# Substitutions in a minibinder directed at a DUF402 protein

The target was a DUF402 domain-containing protein from *Exiguobacterium*.

Target sequence: MIKKRYADRRDWRRITQRHYVHEQVENEVFNGHVTLLQLIEVTSPLDVRYGDEIVRIADAGYVWVQQFPIDAHHAVTSMYDAAGQLVQTYIDICLRTGLEDGRVYWEDLFLDLIALPSGQVVSRCG

Starting binder sequence: MSNSDDDDDSKLRKMLRVIIKELTKVLRRFKEWRKENDSNDPKEAAKEYVKLLEELREPFRKFLK

Modelled complex:
């Protein structure tokens, strides 16, 4: 199962107001796209449970740093809260990444690795 | 799109460029960590990466003030 997703998260109805910026980056350790998604307004906060740990990954004031290395099969989203603290790193496994009308997209394979500041690492399918 | 949206976009783009510089340092350090820790354990690699990403806090504090 493959689904195309966009880095600006325009199809995610939880975000009612956002700011989004994108830069293409090529340096000695990274070649690809980096984006910032600032969550200005949301319909409700999003809490996710990982075992005994509950993590808020989206709310007003949150900023997501998203990485899409070219010619790779993964994308990384590092989620920071309104105080600037990292709350989650989410790694999507994907078929490809690219640009569509200037928008960064990836083709999601629904295989995920989640790493938390607590040290918990979770693998998810779907 | 309003002029306020353009102003916020400019600030966020400046923040992104700072983040890219700091992220490049994180990625460089992670690459060095990988060389020193020749382990195939993706969980240990993910733990170290998260620890390095927490160091990006300073740019966010300045932006979020």
């Amino acid at each position: 199962m493959i689904k195309k997703r966009y880095a600006d998260r325009r199809d995610w109805r939880r975000i009612t107001q956002r700011h989004y910026v994108h830069e293409q980056v090529e340096n000695e350790v990274f070649n690809g796209h980096v984006t910032l998604l600032q969550l200005i307004e949301v319909t409700s906060p999003l809490d996710v449970r990982y075992g005994d740990e509950i993590v808020r990954i989206a709310d007003a004031g949150y900023v997501w740093v998203q990485q899409f290395p070219i010619d790779a099969h993964h994308a990384v989203t590092s989620m920071y809260d309104a105080a600037g603290q990292l709350v989650q790193t989410y790694i999507d496994i994907c078929l490809r990444t690219g640009l569509e009308d200037g928008r960064v997209y990836w083709e999601d394979l629904f295989l995920d690795l989640i790493a938390l500041p607590s040290g918990q690492v979770v693998s998810r399918c779907g | 799109m309003s002029n306020s949206d353009d102003d916020d976009d400019s600030k966020l783009r400046k923040m992104l460029r700072v983040i890219i510089k700091e992220l490049t340092k994180v990625l460089r350090r992670f690459k060095e960590w990988r060389k020193e820790n020749d382990s195939n354990d993706p969980k240990e690699a993910a733990k170290e990466y998260v620890k390095l990403l927490e160091e990006l806090r300073e740019p966010f504090r300045k932006f979020l003030k």

All structures and outcomes were computational predictions, with nothing measured in the laboratory.

## 1. Positions 5, 12, 53 and 63

The first round changed the binder's D to E at position 5, L to I at 12, L to Y at 53 and F to M at 63. The variant was predicted to perform worse than the starting design, which remained the lead. In helix 1, I12 lost leucine's contacts with target Y20 and Q38, and in helix 2, M63 also left Q38. Y53 gained a hydrogen bond to target Q67 but gave up T89. The lost packing may have outweighed the new bond.

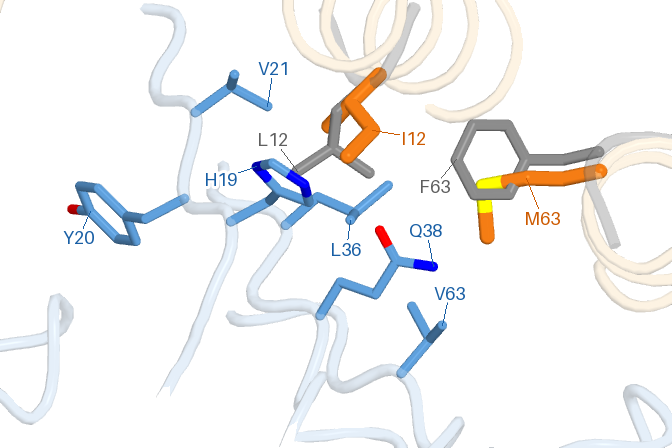
Substitutions L to I at 12 and F to M at 63 near target H19, Y20, V21, L36 and Q38, with old side chains gray, new ones orange and target residues blue. Only one of the repeated predictions is pictured each time, with dashes for its possible hydrogen bonds; the text goes by what most predictions agree on, which may be fewer bonds.

## 2. Positions 17, 27, 31 and 47

The binder received R to M at position 17, L to W at 27, K to R at 31 and K to R at 47. It was modelled as binding about as well as the current lead and was not retained. M17 replaced a salt bridge to target E23 with packing, while W27, R31 and R47 formed hydrogen bonds to target Q67 and the backbones of E28 and G119, respectively. These gains and losses may have cancelled.

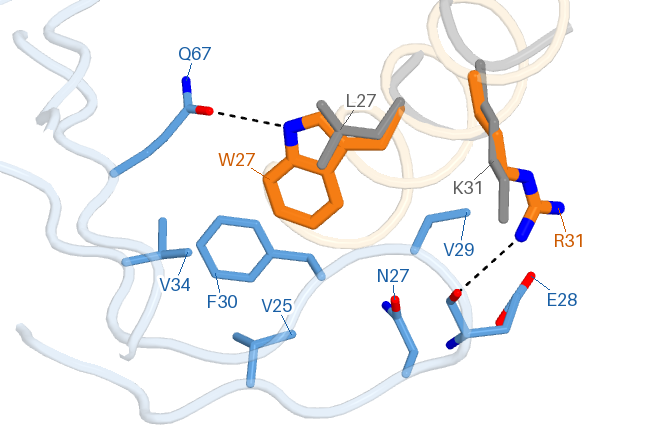
Substitutions L to W at 27 and K to R at 31 beside target E28, V29, F30, V34 and Q67.

## 3. Position 50

With V to S at position 50, predicted affinity improved, and the variant became the current lead. Valine, in helix 2, had rested against target A115 and P117. Serine instead packed against target T89 and hydrogen-bonded to it. A small hydroxyl-bearing side chain plausibly suited this threonine, which could offer valine no such bond.

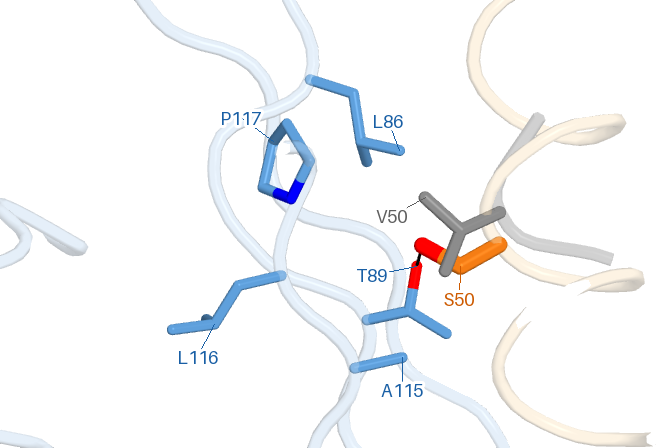
Substitution V to S at 50 among target L86, T89, A115 and P117.

## 4. Position 43

Taken on its own, K to V at position 43 appeared neutral for predicted binding and was not adopted. Both side chains lay against target V121, suggesting that this helix 2 contact needed only a hydrocarbon surface rather than lysine's charge.

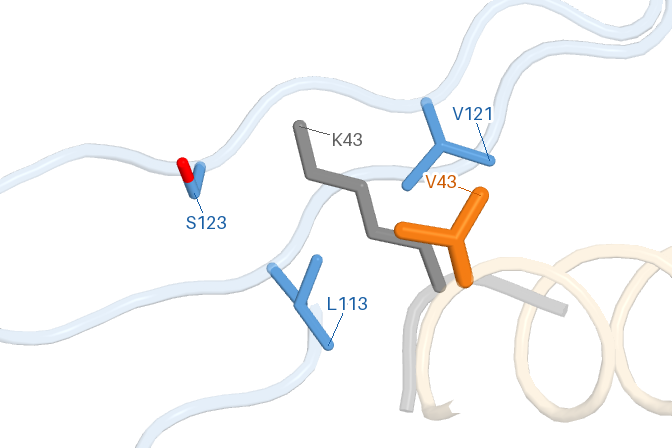
Substitution K to V at 43 near target L113, V121 and S123.

## 5. Position 1

Carrying M to N at position 1, the binder was essentially unchanged in computed binding, so the current lead stood. Neither residue at this terminal loop position made lasting contact with the target.

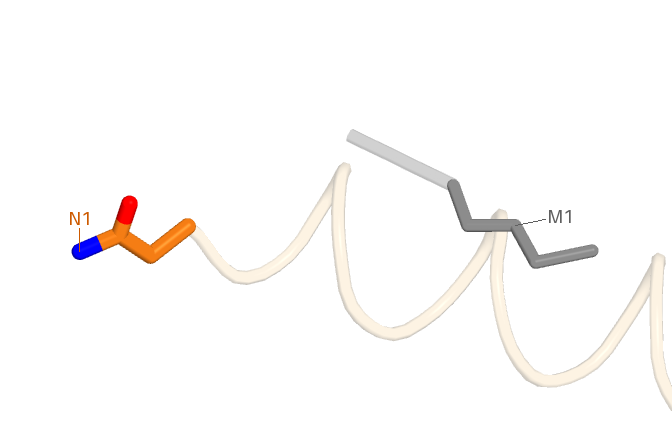
Substitution M to N at 1, with the old binder overlaid on the new pose and no target residue nearby.

## 6. Position 2

The variant with S to N at position 2 was predicted to perform on par with the current lead and was set aside. At the start of helix 1, neither side chain engaged the target consistently. Binder D8 regained contact with target H19, without evident benefit.

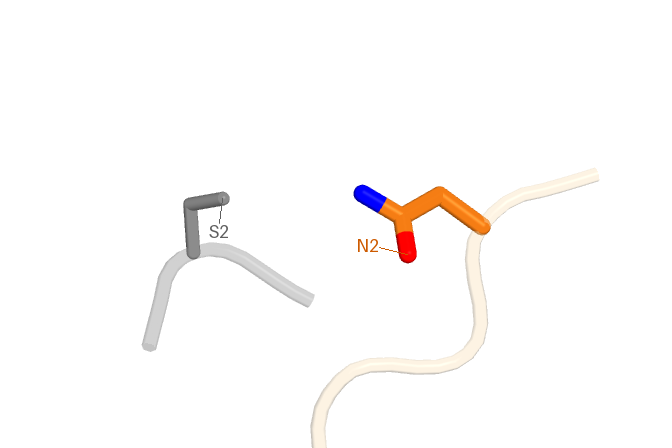
Substitution S to N at 2, with the old binder overlaid on the new pose and no target residue in range.

## 7. Position 46

Changing A to E at position 46 gave a worse predicted binder than the current lead, which was kept. Alanine, in helix 2, had only grazed target I91, L113, A115 and V121. Glutamate pressed against these and I114, and hydrogen-bonded to the A115 backbone. The cost of placing a carboxylate among nonpolar side chains probably exceeded the value of the added contact.

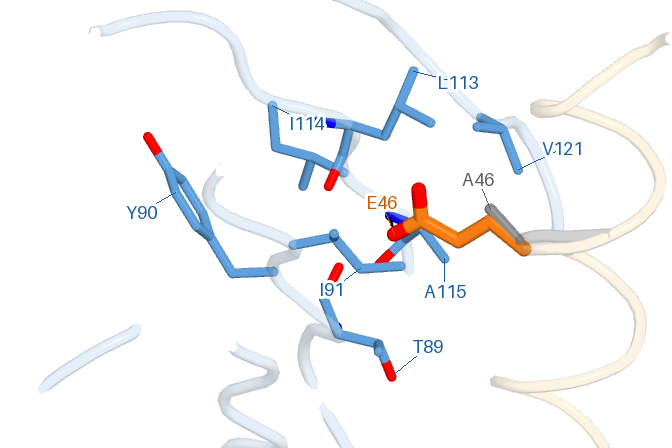
Substitution A to E at 46 against target I91, L113, I114, A115 and V121.

## 8. Positions 8, 13, 17 and 42

After D to E at position 8, R to K at 13, R to A at 17 and P to F at 42, predicted affinity stayed near that of the current lead, and nothing was carried forward. Both arginines' salt bridges to target E23 disappeared, as did the hydrogen bond from R13 to the target H22 backbone. E8 packed against target H19, while F42, like proline, only brushed L113. The bridges thus seemed dispensable here, perhaps because water competes well for surface charges.

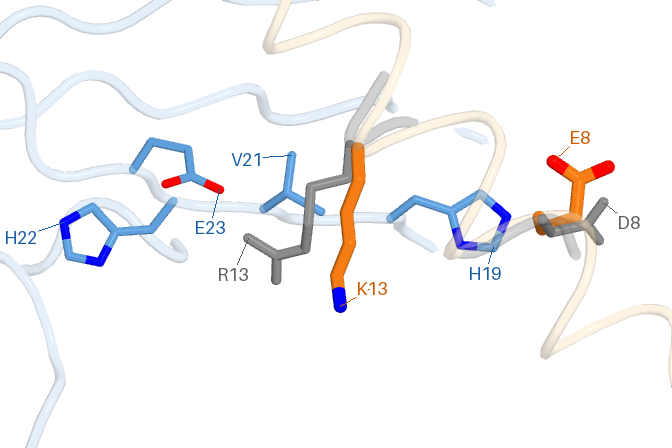
Substitutions D to E at 8 and R to K at 13 alongside target H19, V21, H22 and E23.

## 9. Position 31

In isolation, K to D at position 31 appeared to leave modelled binding unaffected, and the current lead remained. Lysine had only skimmed target E28 and V29, and aspartate only V29. This helix 1 position was probably too peripheral for a charge reversal to matter.

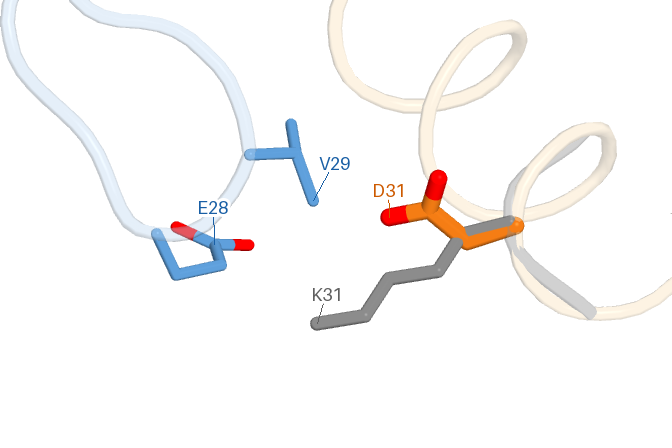
Substitution K to D at 31 near target E28 and V29.

## 10. Positions 16, 28, 47 and 53

With L to V at position 16, R to K at 28, K to F at 47 and L to A at 53, the binder was impaired in predicted binding and was dropped. The shorter V16 kept target V21 and L36 but no longer reached H22 or E23, and F47 lost target V121. K28 preserved the salt bridge to target E28, and A53 the backbone hydrogen bond to Y80. Reduced packing was a plausible cause, although no substitution was isolated.

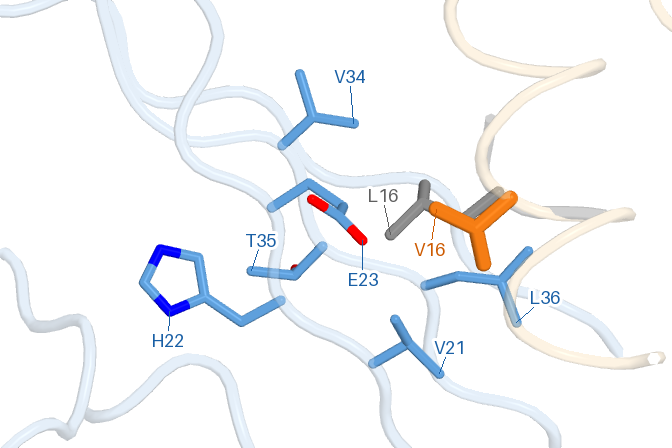
Substitution L to V at 16 facing target V21, H22, E23 and L36.

## 11. Positions 13, 23, 53 and 64

A variant combining R to L at position 13, L to F at 23, L to I at 53 and L to N at 64 was predicted to match the current lead, which stayed in place. L13 traded arginine's polar bonds for packing against target V21 and E23, and F23 spread across target V65, Q67 and S78. I53 lost the backbone hydrogen bond to target Y80 but touched L86, while N64 bonded to the A82 backbone. Contacts were redistributed without apparent gain.

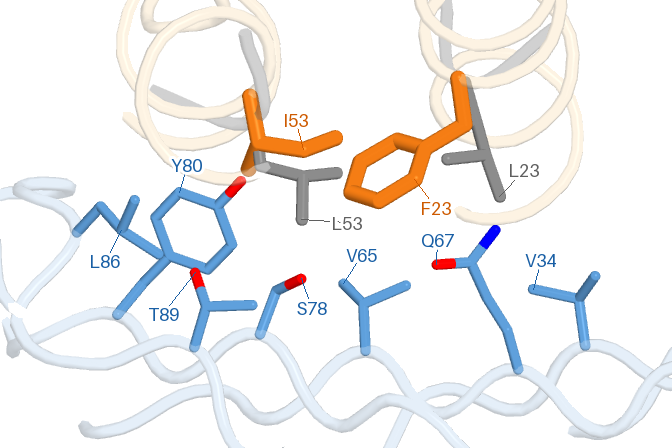
Substitutions L to F at 23 and L to I at 53 near target V65, Q67, S78, Y80 and L86.

## 12. Positions 17, 23, 42 and 49

This round introduced R to K at position 17, L to Q at 23, P to W at 42 and Y to Q at 49. The result was a weaker predicted binder than the current lead and was discarded. Q49 lost tyrosine's hydrogen bond to target Q67 and most of its contact with V76. Q23 left target V34, K17 lost the E23 salt bridge, and W42 packed against L113. Since that bridge had been expendable earlier, the losses around target Q67 were likelier contributors.

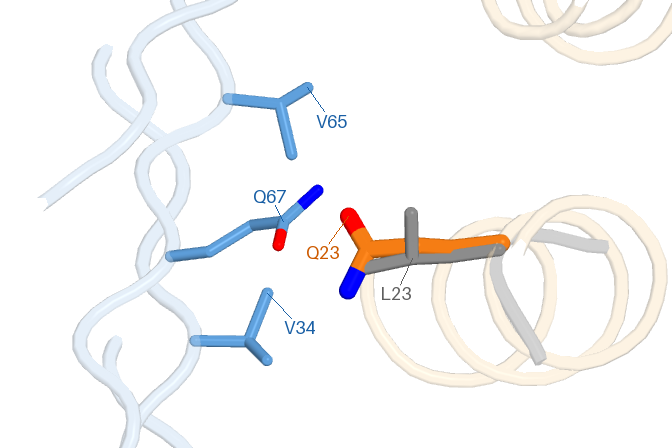
Substitution L to Q at 23 beside target V34, V65 and Q67.

## 13. Positions 12, 23, 50 and 53

Following L to F at position 12, L to A at 23, S to Q at 50 and L to I at 53, computed affinity fell below that of the current lead, which was retained. F12 added contact with target Q38, and Q50 kept a hydrogen bond to T89 while reaching L86, A115 and L116. A23 lost steady contact, and I53 again lacked the bond to target Y80. The larger residues may have fitted poorly, but the contacts did not establish a cause.

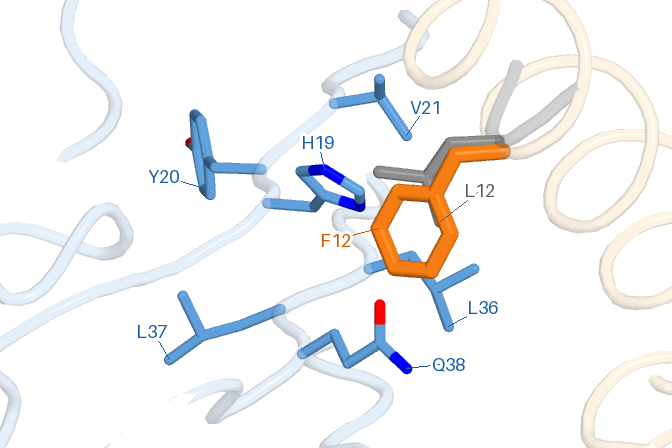
Substitution L to F at 12 against target H19, Y20, V21, L36 and Q38.

## 14. Positions 8, 16, 23 and 28

Taken together, D to Q at position 8, L to I at 16, L to G at 23 and R to K at 28 appeared neutral for predicted binding and were not kept. Q8 hydrogen-bonded to target H19, I16 exchanged H22 for V34 and T35, and K28 maintained the E28 salt bridge. G23 made no lasting contact. Either the gains compensated or leucine at 23 was inessential, which cautioned against blaming that position alone in rounds 12 and 13.

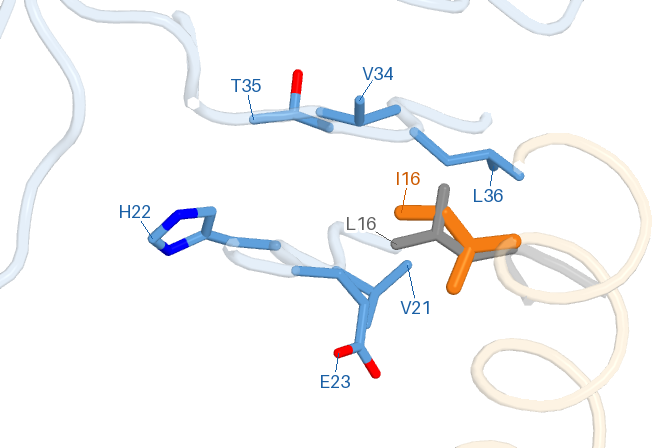
Substitution L to I at 16 facing target V21, E23, V34, T35 and L36.

## 15. Positions 1, 19, 57 and 61

Carrying M to N at position 1, I to V at 19, R to Q at 57 and R to K at 61, the binder was improved in predicted binding and became the current lead. Arginine at 57, in helix 2, had sat loosely by target Y80, G84 and Q85. Glutamine packed against these and L86, and hydrogen-bonded to the L86 backbone. V19 retained target L36 and V65, K61 remained marginal, and N1 stayed free. The amide's fit to this target loop was the likeliest explanation, though it was not tested alone.

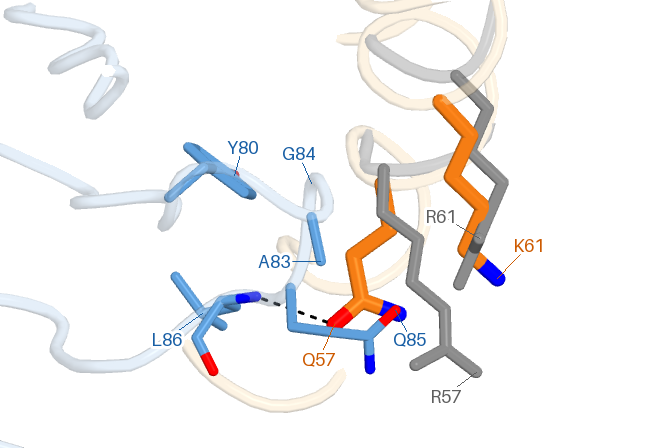
Substitutions R to Q at 57 and R to K at 61 beside target Y80, A83, G84, Q85 and L86.

## 16. Positions 2, 22, 27 and 60

The variant with S to N at position 2, E to K at 22, L to D at 27 and F to I at 60 was predicted to outperform the current lead and replaced it. N2 and K22 had no stable target partners. D27 kept target V29 but lost F30, and I60 kept V63 and Y80 but lost L36 and V65. Elsewhere, binder L53 gained target T89, and binder K61 gained G84 and Q85. The smaller I60 may have let helix 2 settle differently, but the substituted residues' own contacts did not explain the improvement.

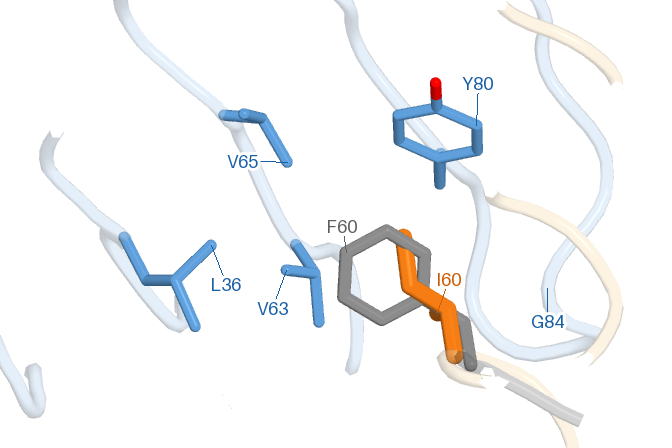
Substitution F to I at 60 near target L36, V63, V65 and Y80.

## 17. Positions 20, 56, 57 and 60

Changing I to R at position 20, L to I at 56, Q to Y at 57 and I to M at 60 produced a far worse predicted binder, and the current lead stood. R20 lost target V34 and formed a salt bridge with E23, while binder R13 lost its own. I56 lost target V65, and M60 kept isoleucine's partners. Y57 gave up target Y80 and L86, including the backbone bond, and binder K61 lost its hydrogen bond to target Q85. Disrupted packing and loop contacts probably both contributed.

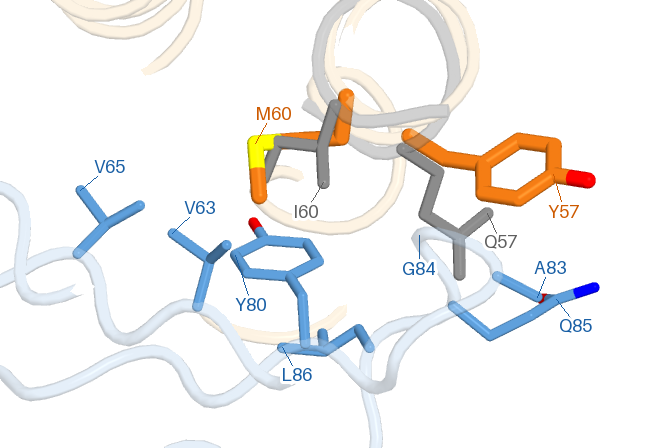
Substitutions Q to Y at 57 and I to M at 60 near target V63, Y80, G84, Q85 and L86.

## The resulting design and the target's preferences

The best design, from round 16, combined the substitutions of rounds 3, 15 and 16. It was predicted to bind far better than the starting design, with a confidently modelled interface.

Final binder sequence: NNNSDDDDDSKLRKMLRVVIKKLTKVDRRFKEWRKENDSNDPKEAAKEYSKLLEELQEPIKKFLK

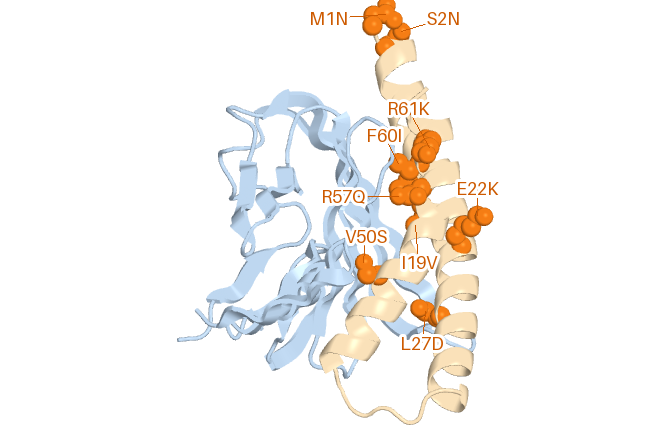
The final complex, with the target pale blue, the binder pale orange and side chains differing from the start as orange spheres.

Along helix 1, the predictions favored aliphatic side chains at binder positions 12, 16, 19 and 20, covering target V21, V25, V34, L36 and V65. Along helix 2, they favored L53, L56 and I60 around target Y80, together with well-placed hydrogen bonds: S50 to target T89, Y49 to Q67 and Q57 to the L86 backbone. Only serine at 50 showed a benefit in isolation; the other preferences were inferred from combined substitutions and retained contacts.

Binder positions 1, 2, 31 and 43 tolerated the changes tried, and the salt bridges to target E23 appeared optional. The clearest feature to avoid was glutamate at 46, against the target's nonpolar I91, L113, A115 and V121. Replacing L12 or Y49, shortening L16 to valine, or introducing R20 and Y57 also accompanied weaker predicted binding. Overall, the predictions favored side chains matched in size and polarity to the local surface over those that merely added contact.